This note concerns the LysM peptidoglycan-binding domain-containing protein from Saprospiraceae and a nanobody directed at it; residues are numbered sequentially along each chain.

Target sequence: MTHTPNREVTVTIADGNPTSKNSNAFQYHQIEKGDTLYNLSKKYNTSVDSIKTINNLGDEGIKIGQTIRIQ
Starting nanobody: DVQLVESGGGLVHPGGSLRLSCAASGRTSSIYAMGWFRQAPGKDREFVAAIELSDGTTYYADSVQGRFTISRDNDKNSVYLQMNSLKPEDTAVYYCAAGNSKDYSLEDSDYDYWGRGTQVTVSS

This is the structural model for those sequences.
């Protein structure tokens, strides 16, 4: 799948409006060549371990173009 | 300084497998990530795979995900690229690279040390 890279993805919210920034929405990020879990953890003020846990990241690794959940 | 030496390249038929090795020597304690890039004739060098040495996190280009696996040995001085289900479009010179900053990315400009490359040719 080919995407024009966007380093941040607006999360879908429970009220169905994608532009709404309600507190119960998950936050997602599509992985680009500029991204590692380390620099994403700094960007989103979280930790590499938190990102790994939320996404159940094991030994399979991360693919460029993959969307991961930040929180 | 750091020196990287690749090995394991060769000629293989489509559907075959190869395992590339990259041995790091010198001031290796400063390395945070190692990875593989490749360059086919007439094309730009492209990212293949990387591993963060502190926690084992791995990254893959979309074109190789599921077919290639990057791994490291216990002392973190060597990395390997297991390449399965090889296709003619995988033909390239494969370069090992190492970065000495935690702020690395998967862009080739963020890697400070490079090997001389090993040729992989997939042909009938």
């Amino acid at each position: 799948m080919t995407h024009t890279p966007n380093r941040e993805v607006t999360v879908t919210i429970a009220d169905g409006n994608p532009t709404s920034k309600n507190s119960n929405a998950f936050q997602y990020h599509q992985i680009e060549k500029g991204d590692t879990l380390y620099n994403l953890s700094k960007k989103y003020n979280t930790s590499v371990d938190s990102i790994k846990t939320i996404n159940n990241l094991g030994d399979e690794g991360i693919k460029i173009g993959q969307t991961i959940r930040i929180q | 300084d750091v020196q990287l030496v690749e090995s394991g390249g060769g000629l293989v038929h489509p559907g075959g497998s190869l395992r590339l090795s990259c041995a790091a020597s010198g001031r290796t304690s400063s390395i945070y990530a190692m990875g593989w890039f490749r360059q086919a004739p007439g094309k730009d060098r492209e990212f293949v795979a990387a591993i963060e040495l502190s926690d084992g996190t791995t990254y893959y280009a979309d074109s190789v995900q599921g077919r290639f696996t990057i791994s490291r040995d216990n002392d973190k001085n060597s990395v390997y690229l297991q390449m399965n289900s090889l296709k003619p479009e995988d033909t390239a010179v494969y370069y090992c690279a190492a970065g000495n900053s935690k702020d690395y990315s998967l862009e080739d400009s963020d890697y400070d040390y490079w090997g001389r490359g090993t040729q992989v040719t997939v042909s009938s």

Nothing here was measured at the bench: the structures and the effects on binding are all computational predictions.

Variant 1

The replacements are Thr57→Ile in CDR2 and Lys102→Pro in CDR3. Thr57 rests on the target's Leu37 and Lys52 and hydrogen-bonds to Lys52; Lys102 lies against the target's Tyr38. Relative to the working design, here the starting nanobody, the pair greatly weakens the predicted association with the target, and it is not adopted. Ile57 and Pro102 still cover the same target residues, but the hydrogen bond to Lys52 is gone, as is the neighboring salt bridge from binder Asp55. Losing that charge pairing probably contributes.

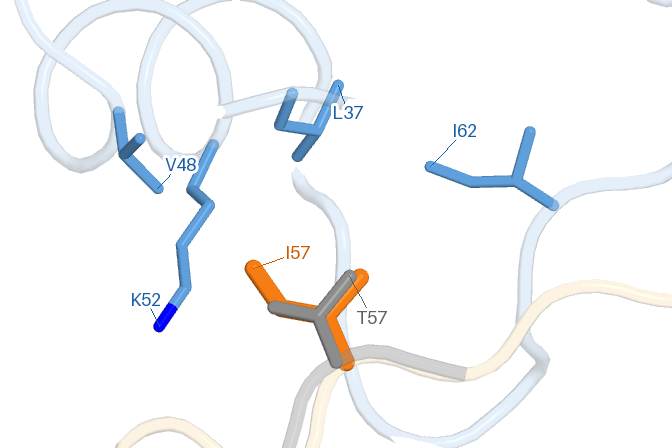
Thr57→Ile near target Leu37, Val48, Lys52 and Ile62, with the old side chain in gray, the new one in orange and target residues in blue. Here and below, any dashes link polar atoms that lie close in one sampled model; the text counts only contacts that most of the models share.

Variant 2

The replacements are Tyr59→Phe in CDR2 and Tyr104→Val in CDR3. Tyr59 sits against the target's Thr36 and Ile62, and its side chain hydrogen-bonds to the backbone of Leu37; Tyr104 covers Thr36. The two changes are predicted to render the binder much less potent than the working design, which stands. The model finds no reliable placement, so new contacts cannot be read. Phe59 keeps the ring but has no hydroxyl with which to hydrogen-bond, a likely part of the loss.

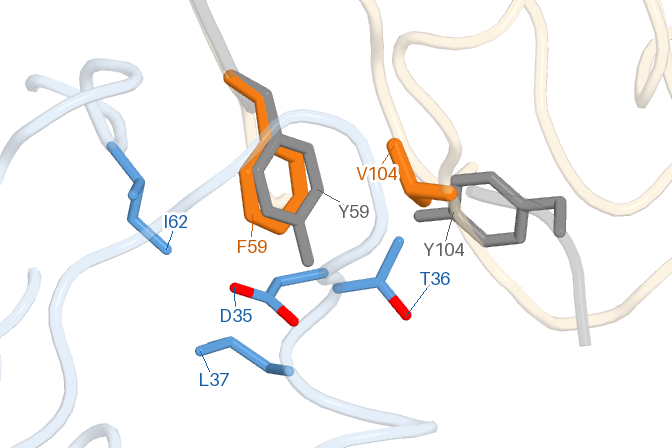
Tyr59→Phe and Tyr104→Val laid onto the earlier pose, near target Asp35, Thr36, Leu37 and Ile62.

Variant 3

The replacements are Thr57→Ser in CDR2 and Asp103→Glu in CDR3. Thr57 contacts Leu37 and Lys52 of the target as before, while Asp103 only grazes Tyr38. In this variant, predicted target binding is severely diminished, and the working design is retained. No trustworthy pose emerges. Serine is smaller than threonine and probably covers Leu37 less well, though the share owed to Glu103 is unknown.

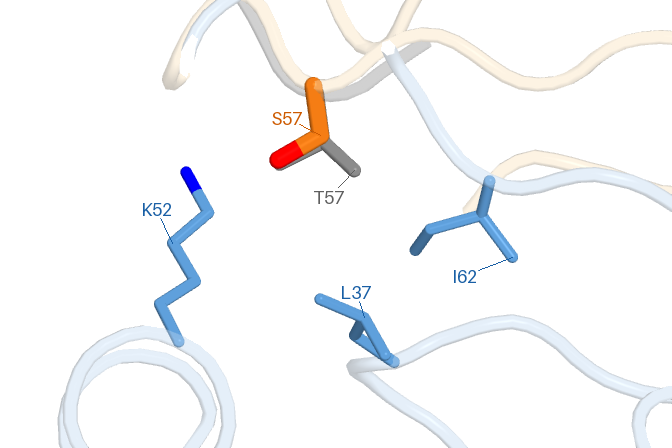
Thr57→Ser laid onto the earlier pose, near target Leu37, Lys52 and Ile62.

Variant 4

The replacements are Thr58→Phe in CDR2 and Leu106→Gln in CDR3. Thr58 pairs backbone to backbone with the target's Ile62. Leu106 does the same with Lys33, and its side chain covers Lys33 and Ile64. The complex between the target and this variant is predicted to bind far less tightly than the working design, which is kept. The interface cannot be modelled with confidence. Polar Gln106 is probably a poor partner for oily Ile64.

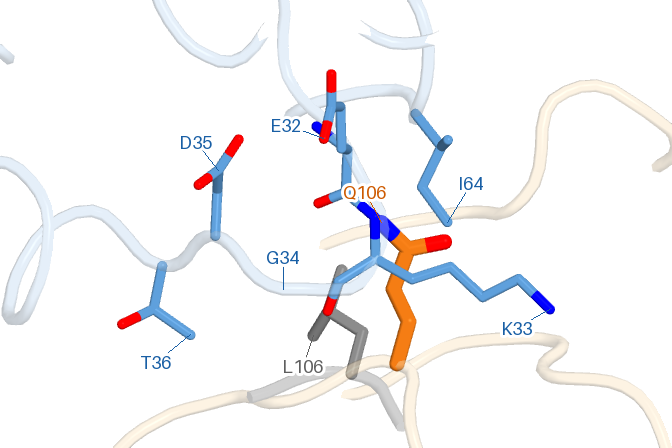
Leu106→Gln laid onto the earlier pose, near target Glu32, Lys33, Gly34, Asp35, Thr36 and Ile64.

Variant 5

The replacements are Tyr59→Val in CDR2 and Leu106→Ile in CDR3. Tyr59 contacts target Thr36, Ile62 and the Leu37 backbone; Leu106 contacts Lys33 and Ile64. Relative to the working design, the pair is predicted to weaken the association greatly, and neither change is carried forward. The binding pose is no longer dependable. Val59 lacks both the ring and the hydroxyl of tyrosine, which may account for much of this; Ile106 is as oily as leucine, so its part is less clear.

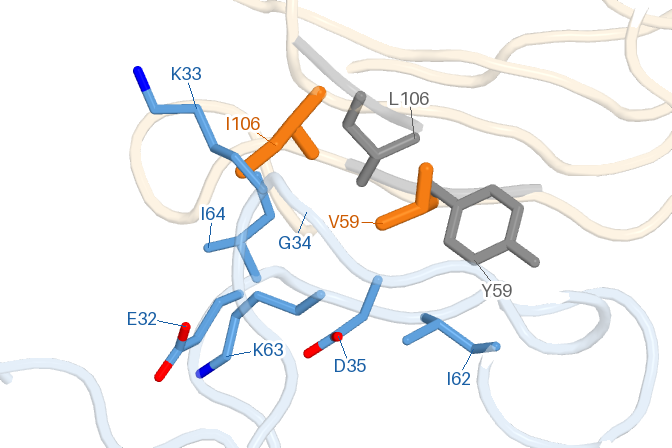
Tyr59→Val and Leu106→Ile laid onto the earlier pose, near target Lys33, Gly34, Ile62, Lys63 and Ile64.

Variant 6

The replacements are Lys102→Gly and Ser105→Leu, both in CDR3. Lys102 lies against the target's Tyr38, and Ser105 against Gly34. The changes are predicted to make the binder much less potent than the working design, which remains in place. The model does not settle on a credible arrangement. Gly102 has no side chain to cover Tyr38, a plausible cost, but bulky Leu105 could be equally responsible.

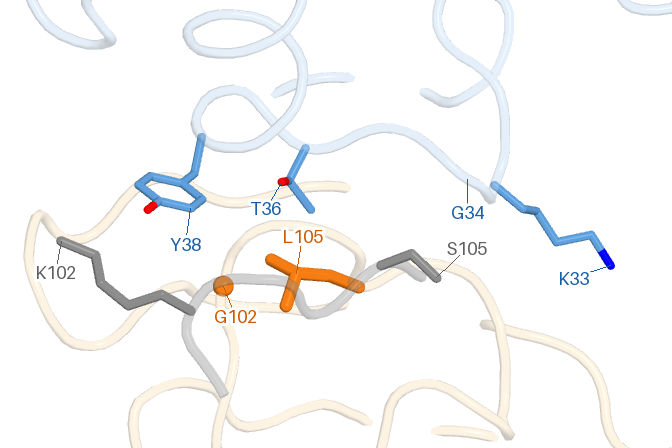
Lys102→Gly and Ser105→Leu laid onto the earlier pose, near target Lys33, Gly34, Thr36 and Tyr38.

Variant 7

The replacements are Tyr104→Ser and Leu106→Val, both in CDR3. Tyr104 covers the target's Thr36, and Leu106 covers Lys33 and Ile64. Predicted target binding is strongly diminished in this variant, so the working design is unchanged. Its contacts cannot be assigned with confidence. Both new side chains are smaller than the old ones, and the lost coverage is a reasonable explanation.

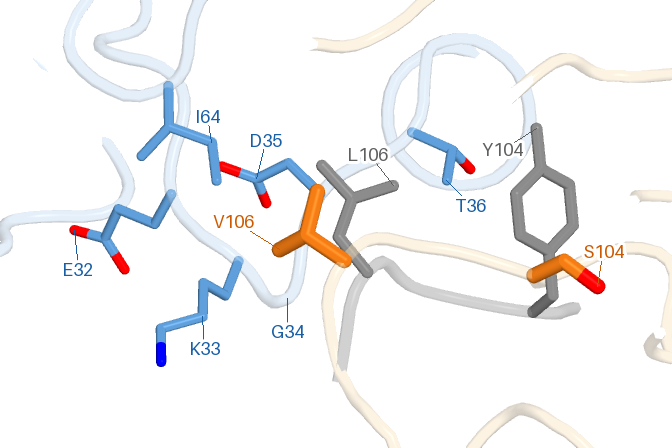
Tyr104→Ser and Leu106→Val laid onto the earlier pose, near target Lys33, Gly34, Asp35, Thr36 and Ile64.

Variant 8

The replacements are Thr58→Lys in CDR2 and Ser105→Thr in CDR3. Thr58 pairs through its backbone with the target's Ile62, and Ser105 rests on Gly34. The complex with this variant is predicted to bind more tightly than the working design, and both replacements are carried forward. Lys58 keeps the backbone pairing, Thr105 stays on Gly34, and the backbone of binder Asp55 gains a hydrogen bond to Lys52. These contacts explain little, but a positive charge at 58 may suit the target's acidic Asp59 and Glu60 nearby.

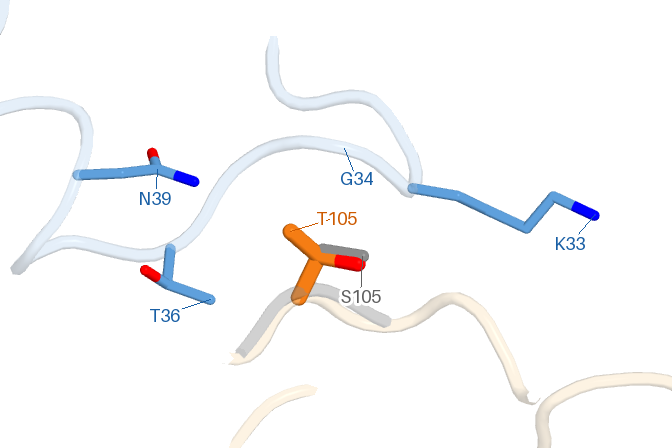
Ser105→Thr near target Lys33, Gly34, Thr36 and Asn39.

Variant 9

The replacements are Leu106→Ser and Glu107→Ser, neighbors in CDR3. Leu106 covers the target's Lys33 and Ile64; Glu107 contacts Lys33 and now forms a salt bridge with it. Relative to the working design, the pair is predicted to weaken the association greatly, and it is dropped. No firm pose is obtained. Small, polar Ser106 probably leaves Ile64 poorly covered.

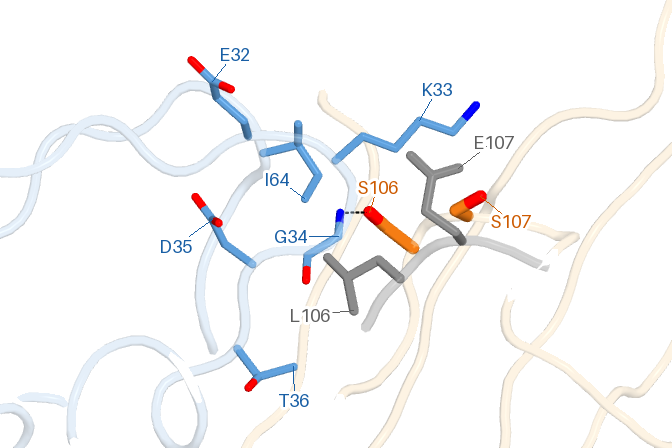
Leu106→Ser and Glu107→Ser near target Lys33, Gly34, Asp35, Thr36 and Ile64.

Variant 10

The replacements are Gly99→Val and Lys102→Arg, both in CDR3. Gly99 has no steady contact with the target, and Lys102 lies against Tyr38. Together they are predicted to render the binder more potent than the working design, and both are carried forward. Val99 still makes no steady contact, Arg102 remains on Tyr38, and the hydrogen bond from the Asp55 backbone to Lys52 disappears. The contacts do not explain the gain.

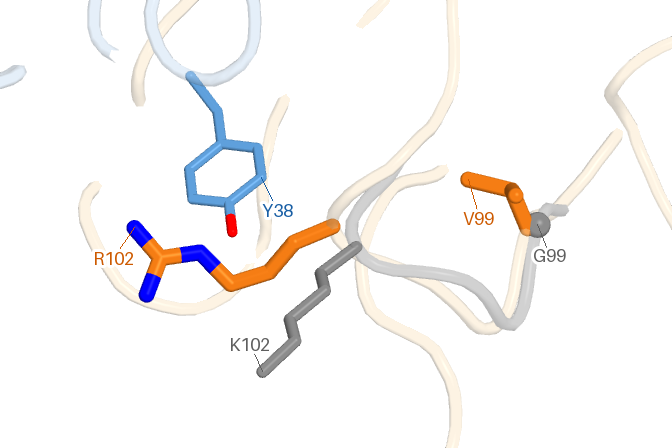
Gly99→Val and Lys102→Arg near target Tyr38, with the old binder laid onto the new pose.

Variant 11

The replacements are Tyr104→His and Glu107→Trp, both in CDR3. Tyr104 covers the target's Thr36; Glu107 contacts Lys33. Predicted target binding is much diminished, and the working design stands. His104 hardly reaches Thr36. Trp107 spreads over Lys33, Gly34, Lys63 and Ile64, and its side chain hydrogen-bonds to the backbone of Asp35. Meanwhile binder Phe47 loses Ile64, Tyr60 loses its backbone pairing with Ile64, and Asp62 no longer rests on Lys63. The large tryptophan may gain its contacts at its neighbors' expense.

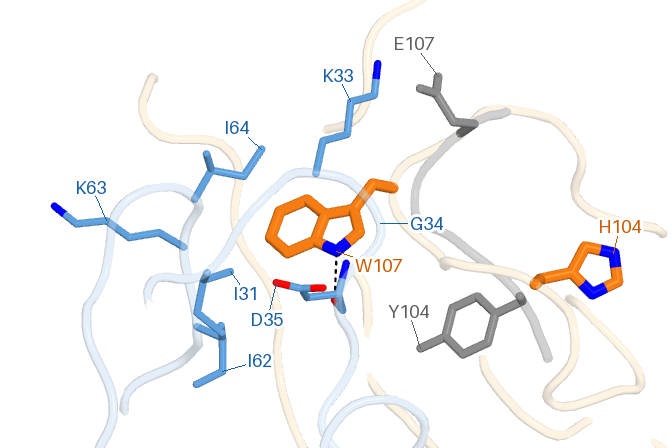
Tyr104→His and Glu107→Trp near target Lys33, Gly34, Asp35, Lys63 and Ile64, with the old binder laid onto the new pose.

Variant 12

The replacements are Tyr59→Leu in CDR2 and Tyr104→Asn in CDR3. Tyr59 contacts the target's Thr36, Ile62 and Leu37 backbone, and Tyr104 covers Thr36. The complex with this variant is predicted to bind far less tightly than the working design, which is retained. Its pose is too uncertain to interpret. Neither new side chain is aromatic, and losing both rings probably strips away coverage.

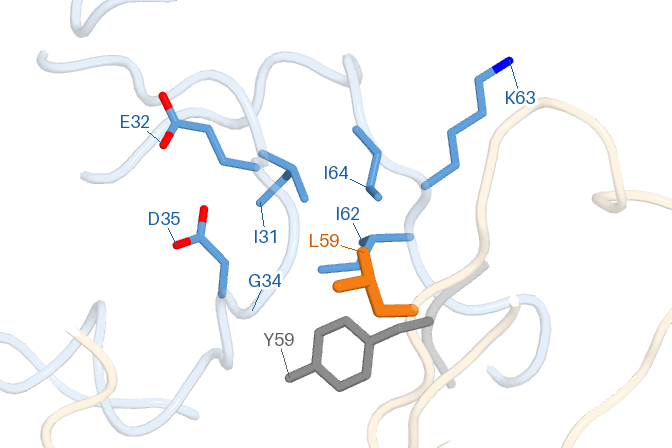
Tyr59→Leu near target Gly34, Asp35, Ile62, Lys63 and Ile64.

Variant 13

The replacements are Thr57→Leu in CDR2 and Arg102→Gln in CDR3. Thr57 rests on the target's Leu37 and hydrogen-bonds to Lys52; Arg102 lies on Tyr38. Relative to the working design, the pair is predicted to strengthen the association, and both replacements are carried forward. Leu57 gives up the hydrogen bond but covers Leu37 and Lys52, while Gln102 stays on Tyr38. Elsewhere, binder Lys58 forms a salt bridge with Asp59, Asp103 settles on Tyr38, and the Tyr104 backbone hydrogen-bonds to Thr36. Oily Leu57 plausibly suits Leu37, though Ile57 fared badly beside Pro102, so oiliness alone may not suffice.

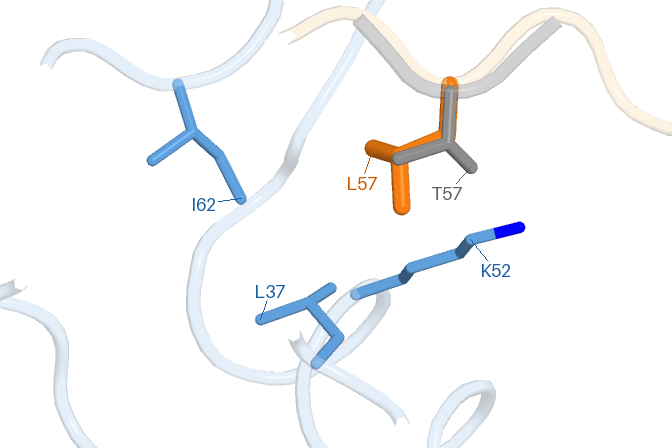
Thr57→Leu near target Leu37, Lys52 and Ile62.

Variant 14

The replacements are Tyr104→Arg and Leu106→Val, both in CDR3. Tyr104 covers the target's Thr36 and hydrogen-bonds to it through its backbone; Leu106 covers Lys33 and Ile64. The changes are predicted to render the binder much less potent than the working design, which is kept. The model offers no secure pose. The smaller Val106 probably covers Ile64 less fully, but Arg104 may matter as much.

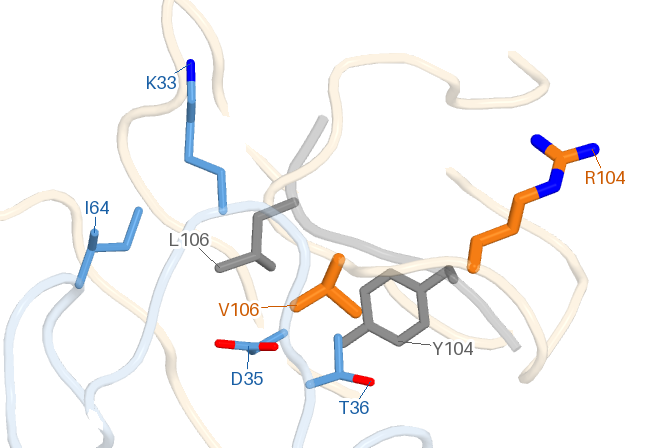
Tyr104→Arg and Leu106→Val laid onto the earlier pose, near target Lys33, Asp35, Thr36 and Ile64.

Variant 15

The replacements are Gln102→Arg and Glu107→Arg, both in CDR3. Gln102 lies on the target's Tyr38; Glu107 contacts Lys33 and forms a salt bridge with it. Predicted target binding is about preserved, and the working design stays as it is. Arg102 remains on Tyr38 and Arg107 on Lys33, without the salt bridge. Placing two positive charges together would be expected to cost something; why no net change appears is unclear.

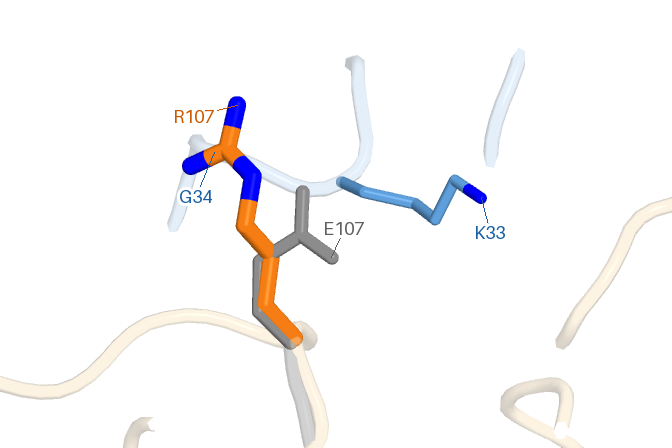
Glu107→Arg near target Lys33 and Gly34.

Variant 16

The replacements are Asp55→Glu and Tyr59→Arg, both in CDR2. Asp55 forms a salt bridge with the target's Lys52, and Tyr59 contacts Thr36, Ile62 and the Leu37 backbone. The complex with this variant is predicted to bind far less tightly than the working design, which stands. The contacts cannot be modelled reliably. Glu55 preserves the charge, so the loss of the aromatic ring at 59 is the likelier problem.

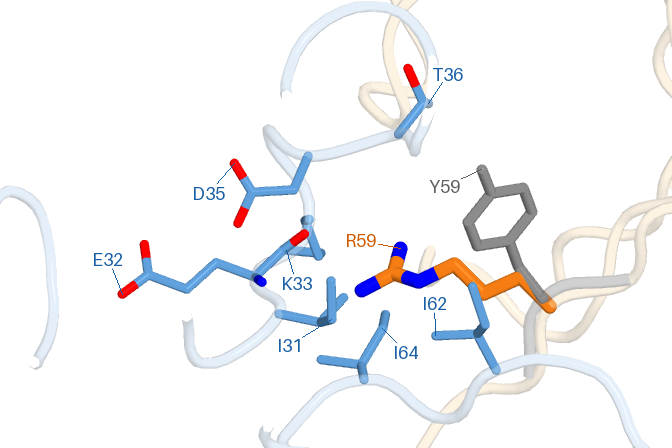
Tyr59→Arg laid onto the earlier pose, near target Lys33, Asp35, Thr36, Ile62 and Ile64.

Variant 17

The replacements are Tyr104→Glu and Leu106→Phe, both in CDR3. Tyr104 contacts the target's Thr36 through side chain and backbone; Leu106 covers Lys33 and Ile64. Relative to the working design, the pair is predicted to weaken the association greatly, and it is not adopted. No dependable pose results. Phe106 is oily but larger than leucine and may not fit the same space, while Glu104 gives up an aromatic ring.

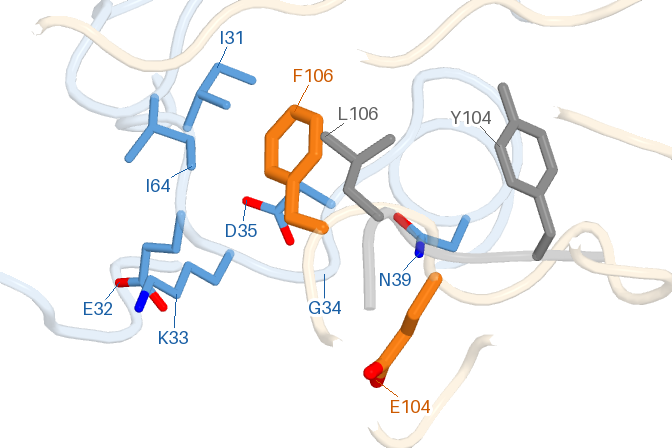
Tyr104→Glu and Leu106→Phe near target Lys33, Gly34, Asp35, Asn39 and Ile64.

Variant 18

The replacements are Lys58→Glu and Tyr59→Gln, both in CDR2. Lys58 forms a salt bridge with the target's Asp59, hydrogen-bonds to that residue's backbone and pairs with Ile62 through its own backbone; Tyr59 contacts Thr36, Ile62 and the Leu37 backbone. The changes are predicted to make the binder much less potent than the working design, which is retained. The pose is unreliable. Glu58 would set a negative charge near negative Asp59, a probable source of repulsion.

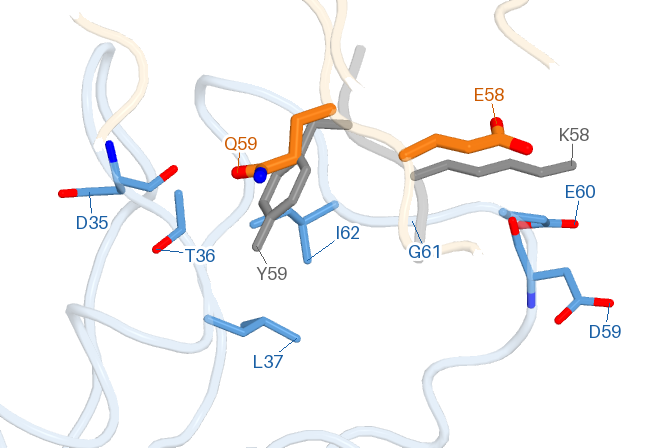
Lys58→Glu and Tyr59→Gln near target Thr36, Leu37, Asp59, Glu60 and Ile62.

Variant 19

The replacements are Lys58→Met in CDR2 and Asp103→Glu in CDR3. Lys58 holds Asp59 and Ile62 of the target as described above, and Asp103 lies on Tyr38. Predicted target binding is plainly diminished, and the working design is unchanged. Met58 keeps the backbone pairing with Ile62 and rests on Asp59 and Gly61, Glu103 stays on Tyr38, and binder Leu57 gains contact with Ile62. Uncharged methionine cannot form the salt bridge with Asp59, which probably outweighs these contacts.

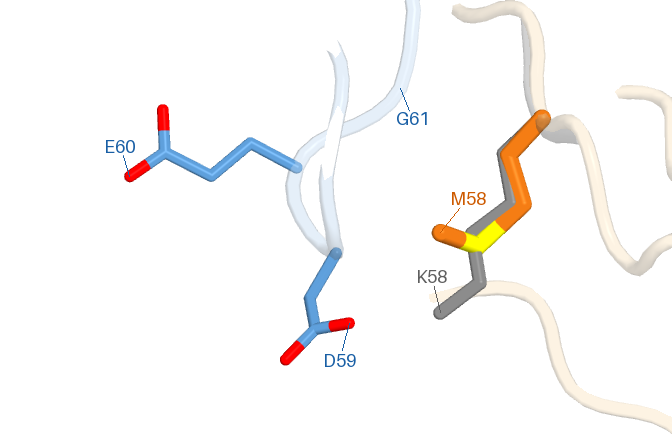
Lys58→Met near target Asp59, Glu60 and Gly61.

The final design

The best design is the one reached at variant 13. It carries Leu57, Lys58, Val99, Gln102 and Thr105, and is predicted to bind far better than the starting nanobody.

Final nanobody: DVQLVESGGGLVHPGGSLRLSCAASGRTSSIYAMGWFRQAPGKDREFVAAIELSDGLKYYADSVQGRFTISRDNDKNSVYLQMNSLKPEDTAVYYCAAVNSQDYTLEDSDYDYWGRGTQVTVSS

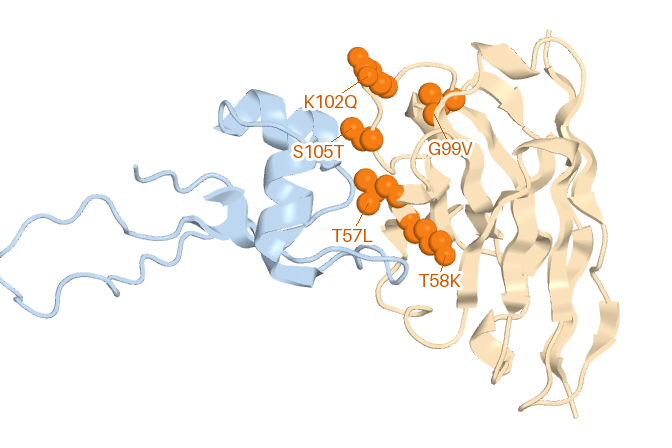
The whole final complex, with the target in pale blue, the binder in pale orange and the side chains that differ from the start as orange spheres.

What this target wants from a binder

The predictions favor keeping three binder residues: Tyr59 against the target's Thr36, Leu37 and Ile62; Tyr104 against Thr36; and Leu106 against Lys33 and Ile64. Every replacement tried at these positions belongs to a much weaker variant, even the conservative Phe59 and Ile106. Since each was tested with a partner, the individual costs remain uncertain.

Around this core, charge matters. A lysine at 58 suits the target's Asp59, whereas glutamate and methionine there accompany losses. Asp55 is best left to pair with Lys52. Glu107 pairs with Lys33, yet arginine is tolerated there alongside Arg102, so that salt bridge seems less critical.

Position 57 favors leucine over Leu37, with isoleucine and serine doing poorly in their pairings. Position 102 accepts lysine, arginine or glutamine against Tyr38, while glycine and proline appear only in weaker variants. Position 105, facing Gly34, favors a small side chain such as threonine over leucine. Val99 comes with a gain that its contacts do not explain. Best avoided, on these predictions, are a non-aromatic residue at 59 or 104, a negative charge at 58, and a bulky side chain at 105.